Mutations in an antibody Fv designed against a YtkA-like domain

This site on a YtkA-like domain-containing protein from Bacillaceae posed the problem of a largely polar surface. Its strands and loops mixed acidic, amide and hydroxyl groups with a few hydrophobic side chains, and a binder covering such groups must replace the hydrogen bonds they make with water. All structures and outcomes described here were model predictions rather than experimental results.

Target sequence: MEVISTNTKSKDQDISMTLHHSVKNQDIYVECIVTPNFKFKENSKAKKEGEGQVIVYVDNKKWGSFAKGAFILKGVPKGEHILTVKLLHNDETEYGVEQTIQVEI

Starting Fv: VH: EVQLVESGGGLVQPGGSLRLSCAASGFTVSDSVIHWVRQAPGKGLEWVASINLVTSSISYADSVKGRFTISADTSKNTAYLQMNSLRAEDTAVYYCARAGNVPGSGAAAYWGQGTLVTVSS VL: DIQMTQSPSSLSASVGDRVTITCRASQSIGSTLAWYQQKPGKAPKLLIYSARKLASGVPSRFSGSRSGTDFTLTISSLQPEDFATYYCQQVPLGSGQTSTFGQGTKVEIK

Numbering is sequential along each chain. Binder residues are marked heavy or light, and unmarked residues belong to the target. Initially, CDR-H2 met Y57, N60, K86 and E98, CDR-L1 met Q102, CDR-L2 met E80, and CDR-L3 lay across I82, T84, E98 and T100. Each variant was made from the baseline, the best design up to that point.

(1) Light S31T in CDR-L1 was paired with light P92L in CDR-L3. The serine had grazed Q102, and the proline had no stable contact. After these mutations, the binder was predicted to bind much more tightly. Light T31 packed against E80 and hydrogen-bonded to E80 and Q102. The pose shifted, pairing the backbones of light G94 and T100 and bringing heavy P103 against D59, while CDR-L2 released E80. Threonine, offering both a hydroxyl and a methyl, plausibly suited this spot, although neither mutation was tested alone. Both entered the baseline.

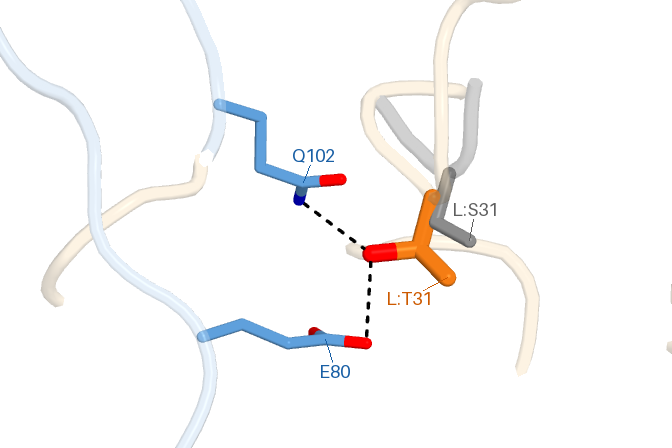
Light S31T beside E80 and Q102, with the old side chain gray, the new one orange and target residues blue. Only one of the repeated predictions is pictured each time, with dashes for its possible hydrogen bonds; a bond that most other predictions lack is treated as absent in the text.

(2) Heavy S56D and light G94M replaced residues whose backbones hydrogen-bonded to K86 and T100, respectively. Following these mutations, the complex showed severely impaired binding in the model, and the baseline was retained. No reliable pose emerged. The aspartate may have been repelled by E94, or the methionine may have obstructed the backbone pairing.

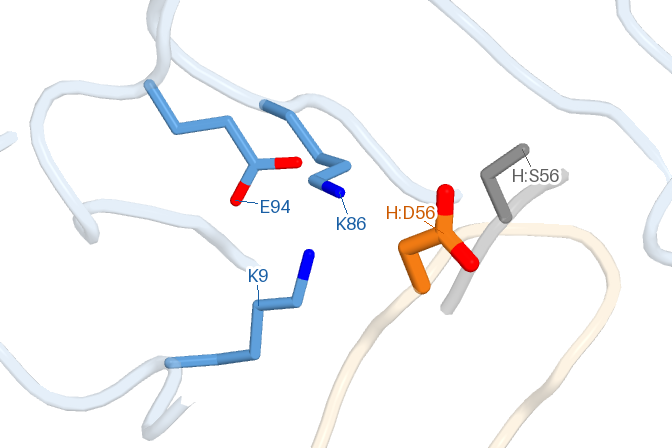
Heavy S56D with target K9, K86 and E94.

(3) Heavy G104P was combined with light G94L, S95Q and G96Y. Heavy G104 had brushed D59 and I82, while the light segment had made backbone hydrogen bonds to T100 and Q99 and skimmed E98. With these mutations in place, the binder was expected to bind far worse, and they were dropped. It could not be placed with confidence. Removing three glycines may have denied the loops the conformations needed for a close approach.

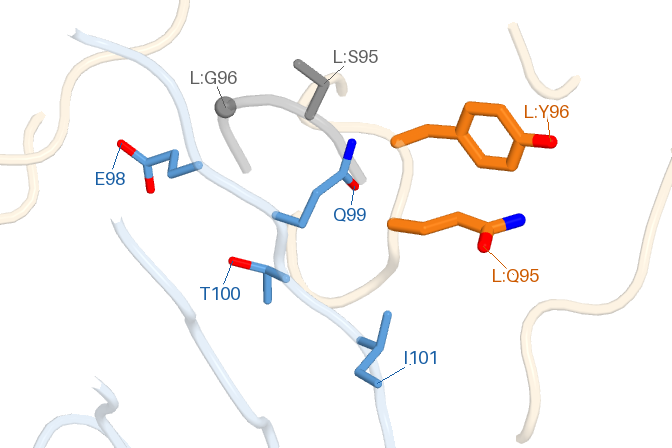
Light S95Q and G96Y, overlaid on the baseline pose, with target E98, Q99, T100 and I101.

(4) The binder was changed by heavy S57G and light L93I, G94A and S95Y. Heavy S57 had hydrogen-bonded to E98, light L93 had rested on T100 and I101, and light G94 and S95 had made backbone bonds to T100 and Q99. The predicted result was a large impairment, and the baseline stood. With no trustworthy pose, the cause remained uncertain, but variants 2 and 3 had also replaced light G94, suggesting little room there even for a methyl.

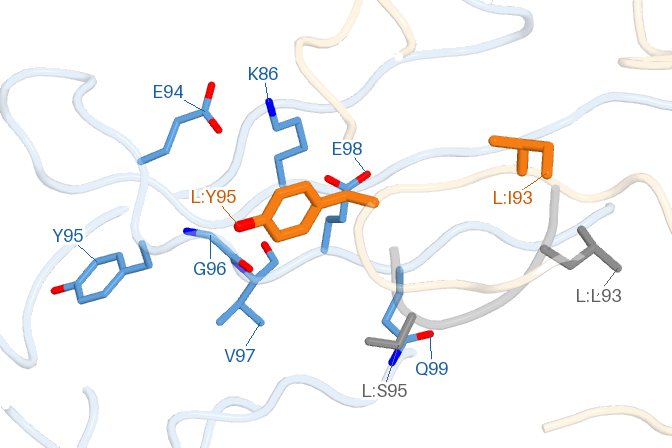
Light S95Y and L93I, overlaid on the baseline pose, with target K86 and E94 through Q99.

(5) Heavy V33I enlarged a CDR-H1 residue that lightly touched N60. In this variant, computed recognition of the target was far poorer than in the baseline, which was kept. The isoleucine still only grazed N60, but the pose moved. Heavy S56 lost its backbone bond to K86 and light L93 left T100 and I101, while light S95 engaged E98. The local contact did not explain so large a penalty.

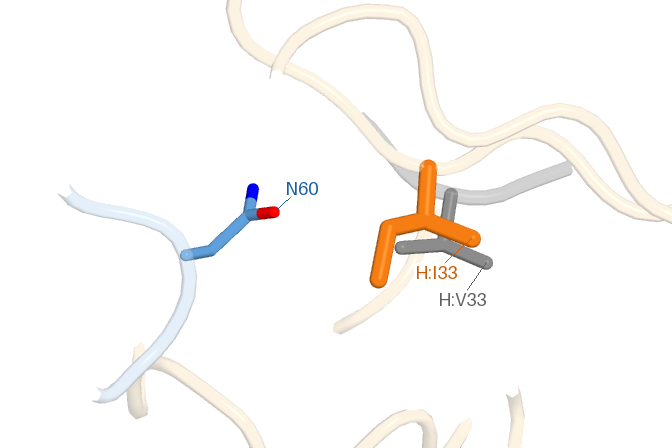
Heavy V33I beside target N60.

(6) Light G96N replaced a glycine in marginal contact with E98. The mutation seemed to hurt predicted binding and was not adopted. The asparagine found no lasting partner, and neighbouring light S95 lost its backbone bond to Q99. A change in loop shape was possible, but the contacts established no clear cause.

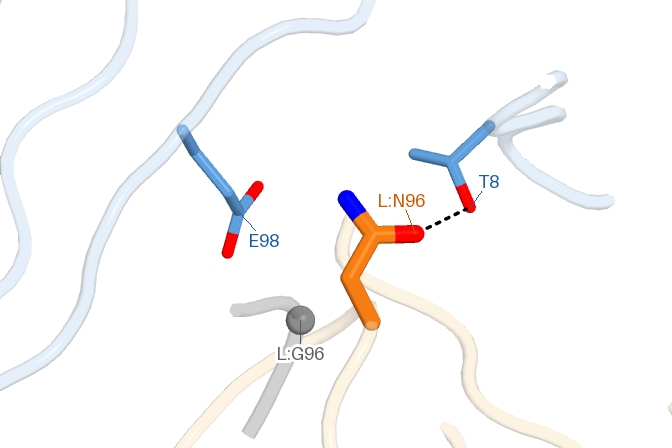
Light G96N with target T8 and E98.

(7) Heavy G104R and light L92Y altered residues with only glancing contacts, the former with D59 and I82 and the latter with T100. After these mutations, the binder was predicted to bind much more loosely, and neither was kept. No dependable pose was found. Although acidic residues lay near heavy G104, the arginine, the tyrosine or both may have been too bulky.

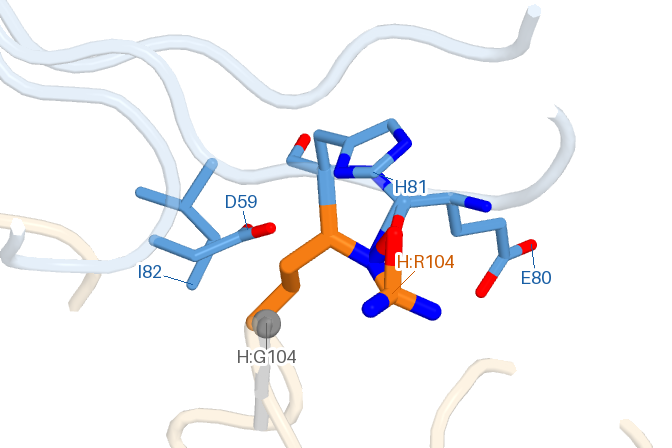
Heavy G104R with target D59, E80, H81 and I82.

(8) Heavy V33I and S56R were combined with light G30K and G96N. Heavy S56 had made a backbone bond to K86, and the other three had grazed N60, Q102 and E98, respectively. Following these mutations, the modelled complex showed improved binding, and all four entered the baseline. Heavy R56 kept the backbone bond and added a salt bridge to E94, light K30 packed against Q102 and hydrogen-bonded to its backbone, and the heavy G104 backbone bonded to D59. Heavy V33I and light G96N had each been unfavorable alone, so the long basic side chains, suited to an acidic surface, were the likelier contributors, though neither was isolated.

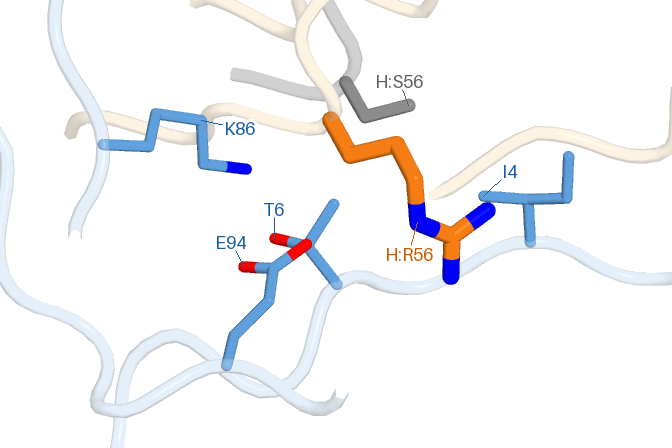
Heavy S56R with target I4, T6, K86 and E94.

(9) Heavy G104T accompanied light T31L, T32D and S95K. Heavy G104 had bonded to D59 and light T31 to E80 and Q102, while light T32 had leaned on Q102 and light S95 had skimmed E98 and Q99. With these mutations in place, the binder was expected to bind far worse, and the baseline was unchanged. The D59 bond and the threonine's side-chain bonds disappeared, and light D32 scarcely reached Q102. Light K95 packed against target G96 and E98, which apparently did not offset the lost polar contacts.

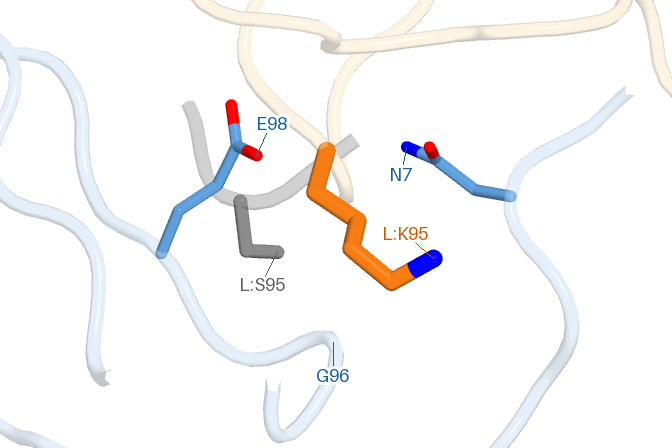
Light S95K with target N7, G96 and E98, the baseline binder overlaid on the variant's pose.

(10) The binder was changed by heavy G106Y, at a CDR-H3 position with no persistent target contact. A large enhancement of predicted binding followed, and the variant became the baseline. The tyrosine packed against N60 and I82. The heavy G104 backbone paired with that of E80, and light K53 regained its salt bridge to E80, although heavy P103 left D59. The ring probably filled vacant space and covered the hydrophobic I82 side chain.

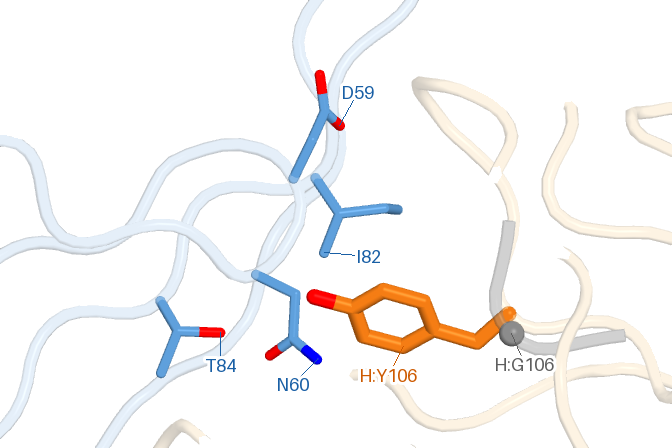
Heavy G106Y with target D59, N60, I82 and T84.

(11) Heavy R56S and V102I were combined with light T31S and N96G. Heavy R56 by now formed a salt bridge with E2, light T31 engaged E80 and Q102, and the other two lacked stable contacts. In this variant, computed recognition roughly equalled that of the baseline, which was retained. The salt bridge was lost, as was packing by light K30 and L93, but light S31 still bonded to E80 and Q102. New contacts, including light S50 with E80 and light L92 with I82, may have compensated.

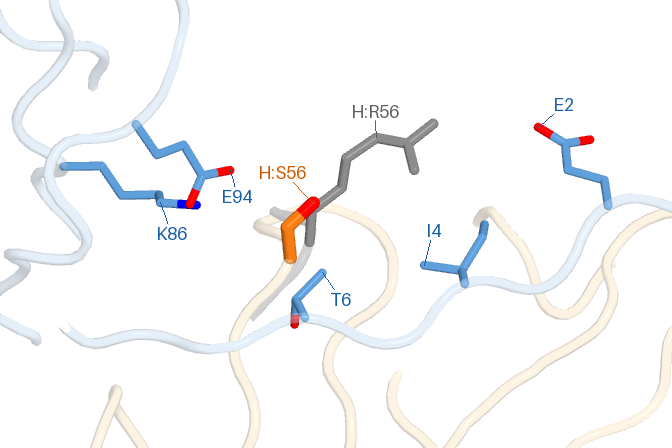
Heavy R56S with target E2, I4, T6, K86 and E94.

(12) Light N96V replaced a residue with no regular partner on the target. The mutation seemed not to matter for predicted binding and was not carried forward. The valine also made no lasting contact, which probably explained why exchanging a polar side chain for a nonpolar one had little effect.

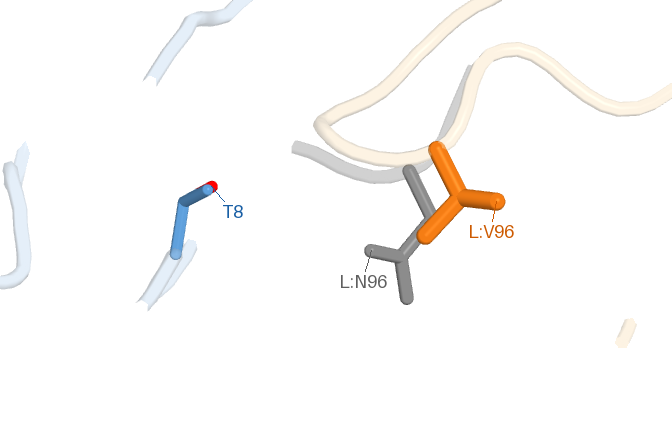
Light N96V with target T8.

(13) Heavy T55D replaced a threonine that lay against Y57 and made a backbone bond to K86. After this mutation, the binder was predicted to bind more loosely, and the baseline stood. The aspartate kept both contacts and also packed against K86, without a salt bridge. In CDR-L3, light L92 took over packing from light L93, and light G94 lost its pairing with T100. That loss, or the cost of stripping water from a carboxylate beside Y57, may have been responsible.

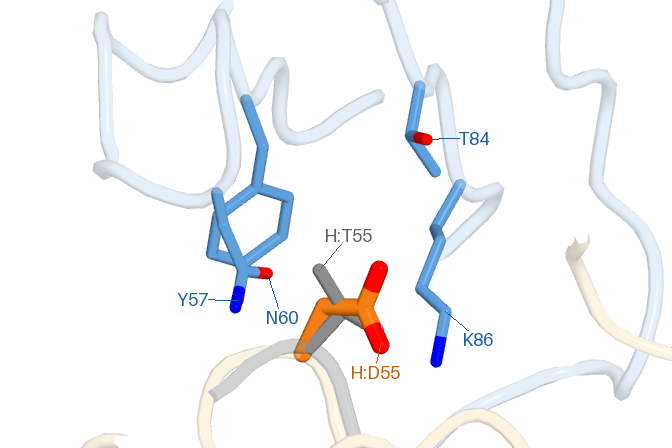
Heavy T55D with target Y57, N60, T84 and K86.

(14) Heavy I51Y enlarged a CDR-H2 residue that just reached I4. Following this mutation, the modelled complex showed essentially unchanged binding, and the baseline was kept. The tyrosine made no stable contact, heavy I58 left S5, light S95 lost its bond to Q99, and heavy R56 approached the like-charged K86. These changes apparently carried little net weight.

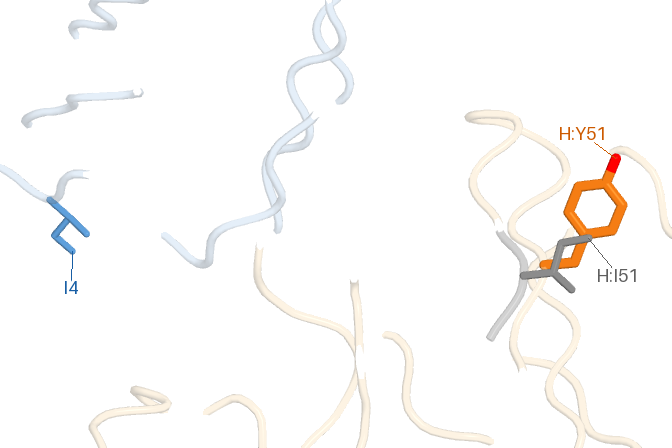
Heavy I51Y with target I4.

(15) Light L93V and S95T altered a leucine packed against T100 and I101 and a serine whose backbone bonded to Q99. With both in place, the binder was expected to bind about as well as before, and neither was adopted. The shorter valine only brushed T100, while the threonine hydrogen-bonded to Q99. The leucine's packing was presumably either dispensable or offset by that bond.

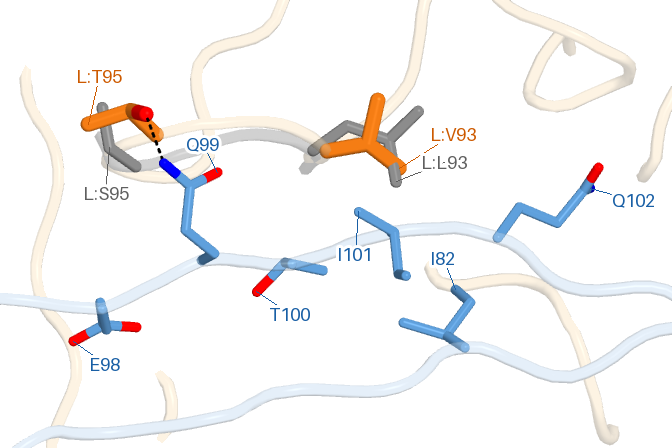
Light L93V and S95T with target I82 and E98 through Q102.

The best design was variant 10, which had a confidently modelled interface and was predicted to bind far better than the starting Fv. It carried heavy V33I, S56R and G106Y, and light G30K, S31T, P92L and G96N.

Final Fv: VH: EVQLVESGGGLVQPGGSLRLSCAASGFTVSDSIIHWVRQAPGKGLEWVASINLVTRSISYADSVKGRFTISADTSKNTAYLQMNSLRAEDTAVYYCARAGNVPGSYAAAYWGQGTLVTVSS VL: DIQMTQSPSSLSASVGDRVTITCRASQSIKTTLAWYQQKPGKAPKLLIYSARKLASGVPSRFSGSRSGTDFTLTISSLQPEDFATYYCQQVLLGSNQTSTFGQGTKVEIK

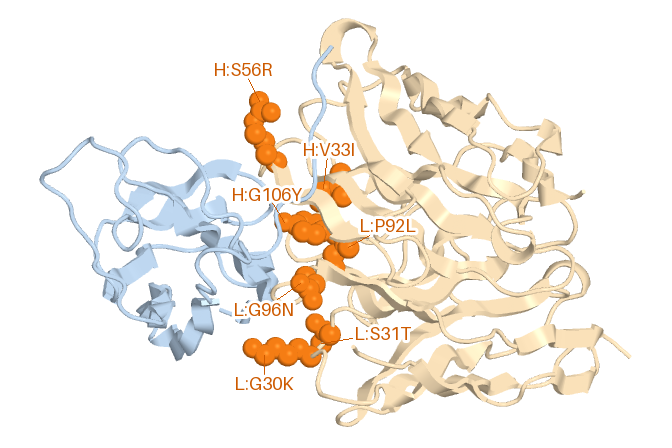
The final complex, with the target pale blue, the binder pale orange and side chains differing from the start as orange spheres.

Overall, the predictions favored an aromatic ring at heavy position 106 against N60 and I82, the only gain traced to a single mutation. Around it, heavy V54 and T55 covered Y57, heavy N52 bonded to N60, and heavy S57 bonded to E98. The favored designs met E80 and Q102 with a small hydroxyl side chain at light position 31, supported by the basic light K30, R52 and K53. Arginine at heavy position 56 reached acidic partners but did not appear essential, and heavy position 51 and light positions 93, 95 and 96 tolerated some change in the final background.

The predictions also favored glycine at light position 94 and heavy position 104, whose backbones paired with T100 and E80. Every variant replacing either fared far worse, although each carried other mutations too. Added aspartate was likewise disfavored, on its own at heavy position 55 and in combinations at heavy position 56 and light position 32. The modelled site thus preferred aromatic packing, hydrogen-bond donors and close backbone approach, without extra negative charge or bulk at the two glycines.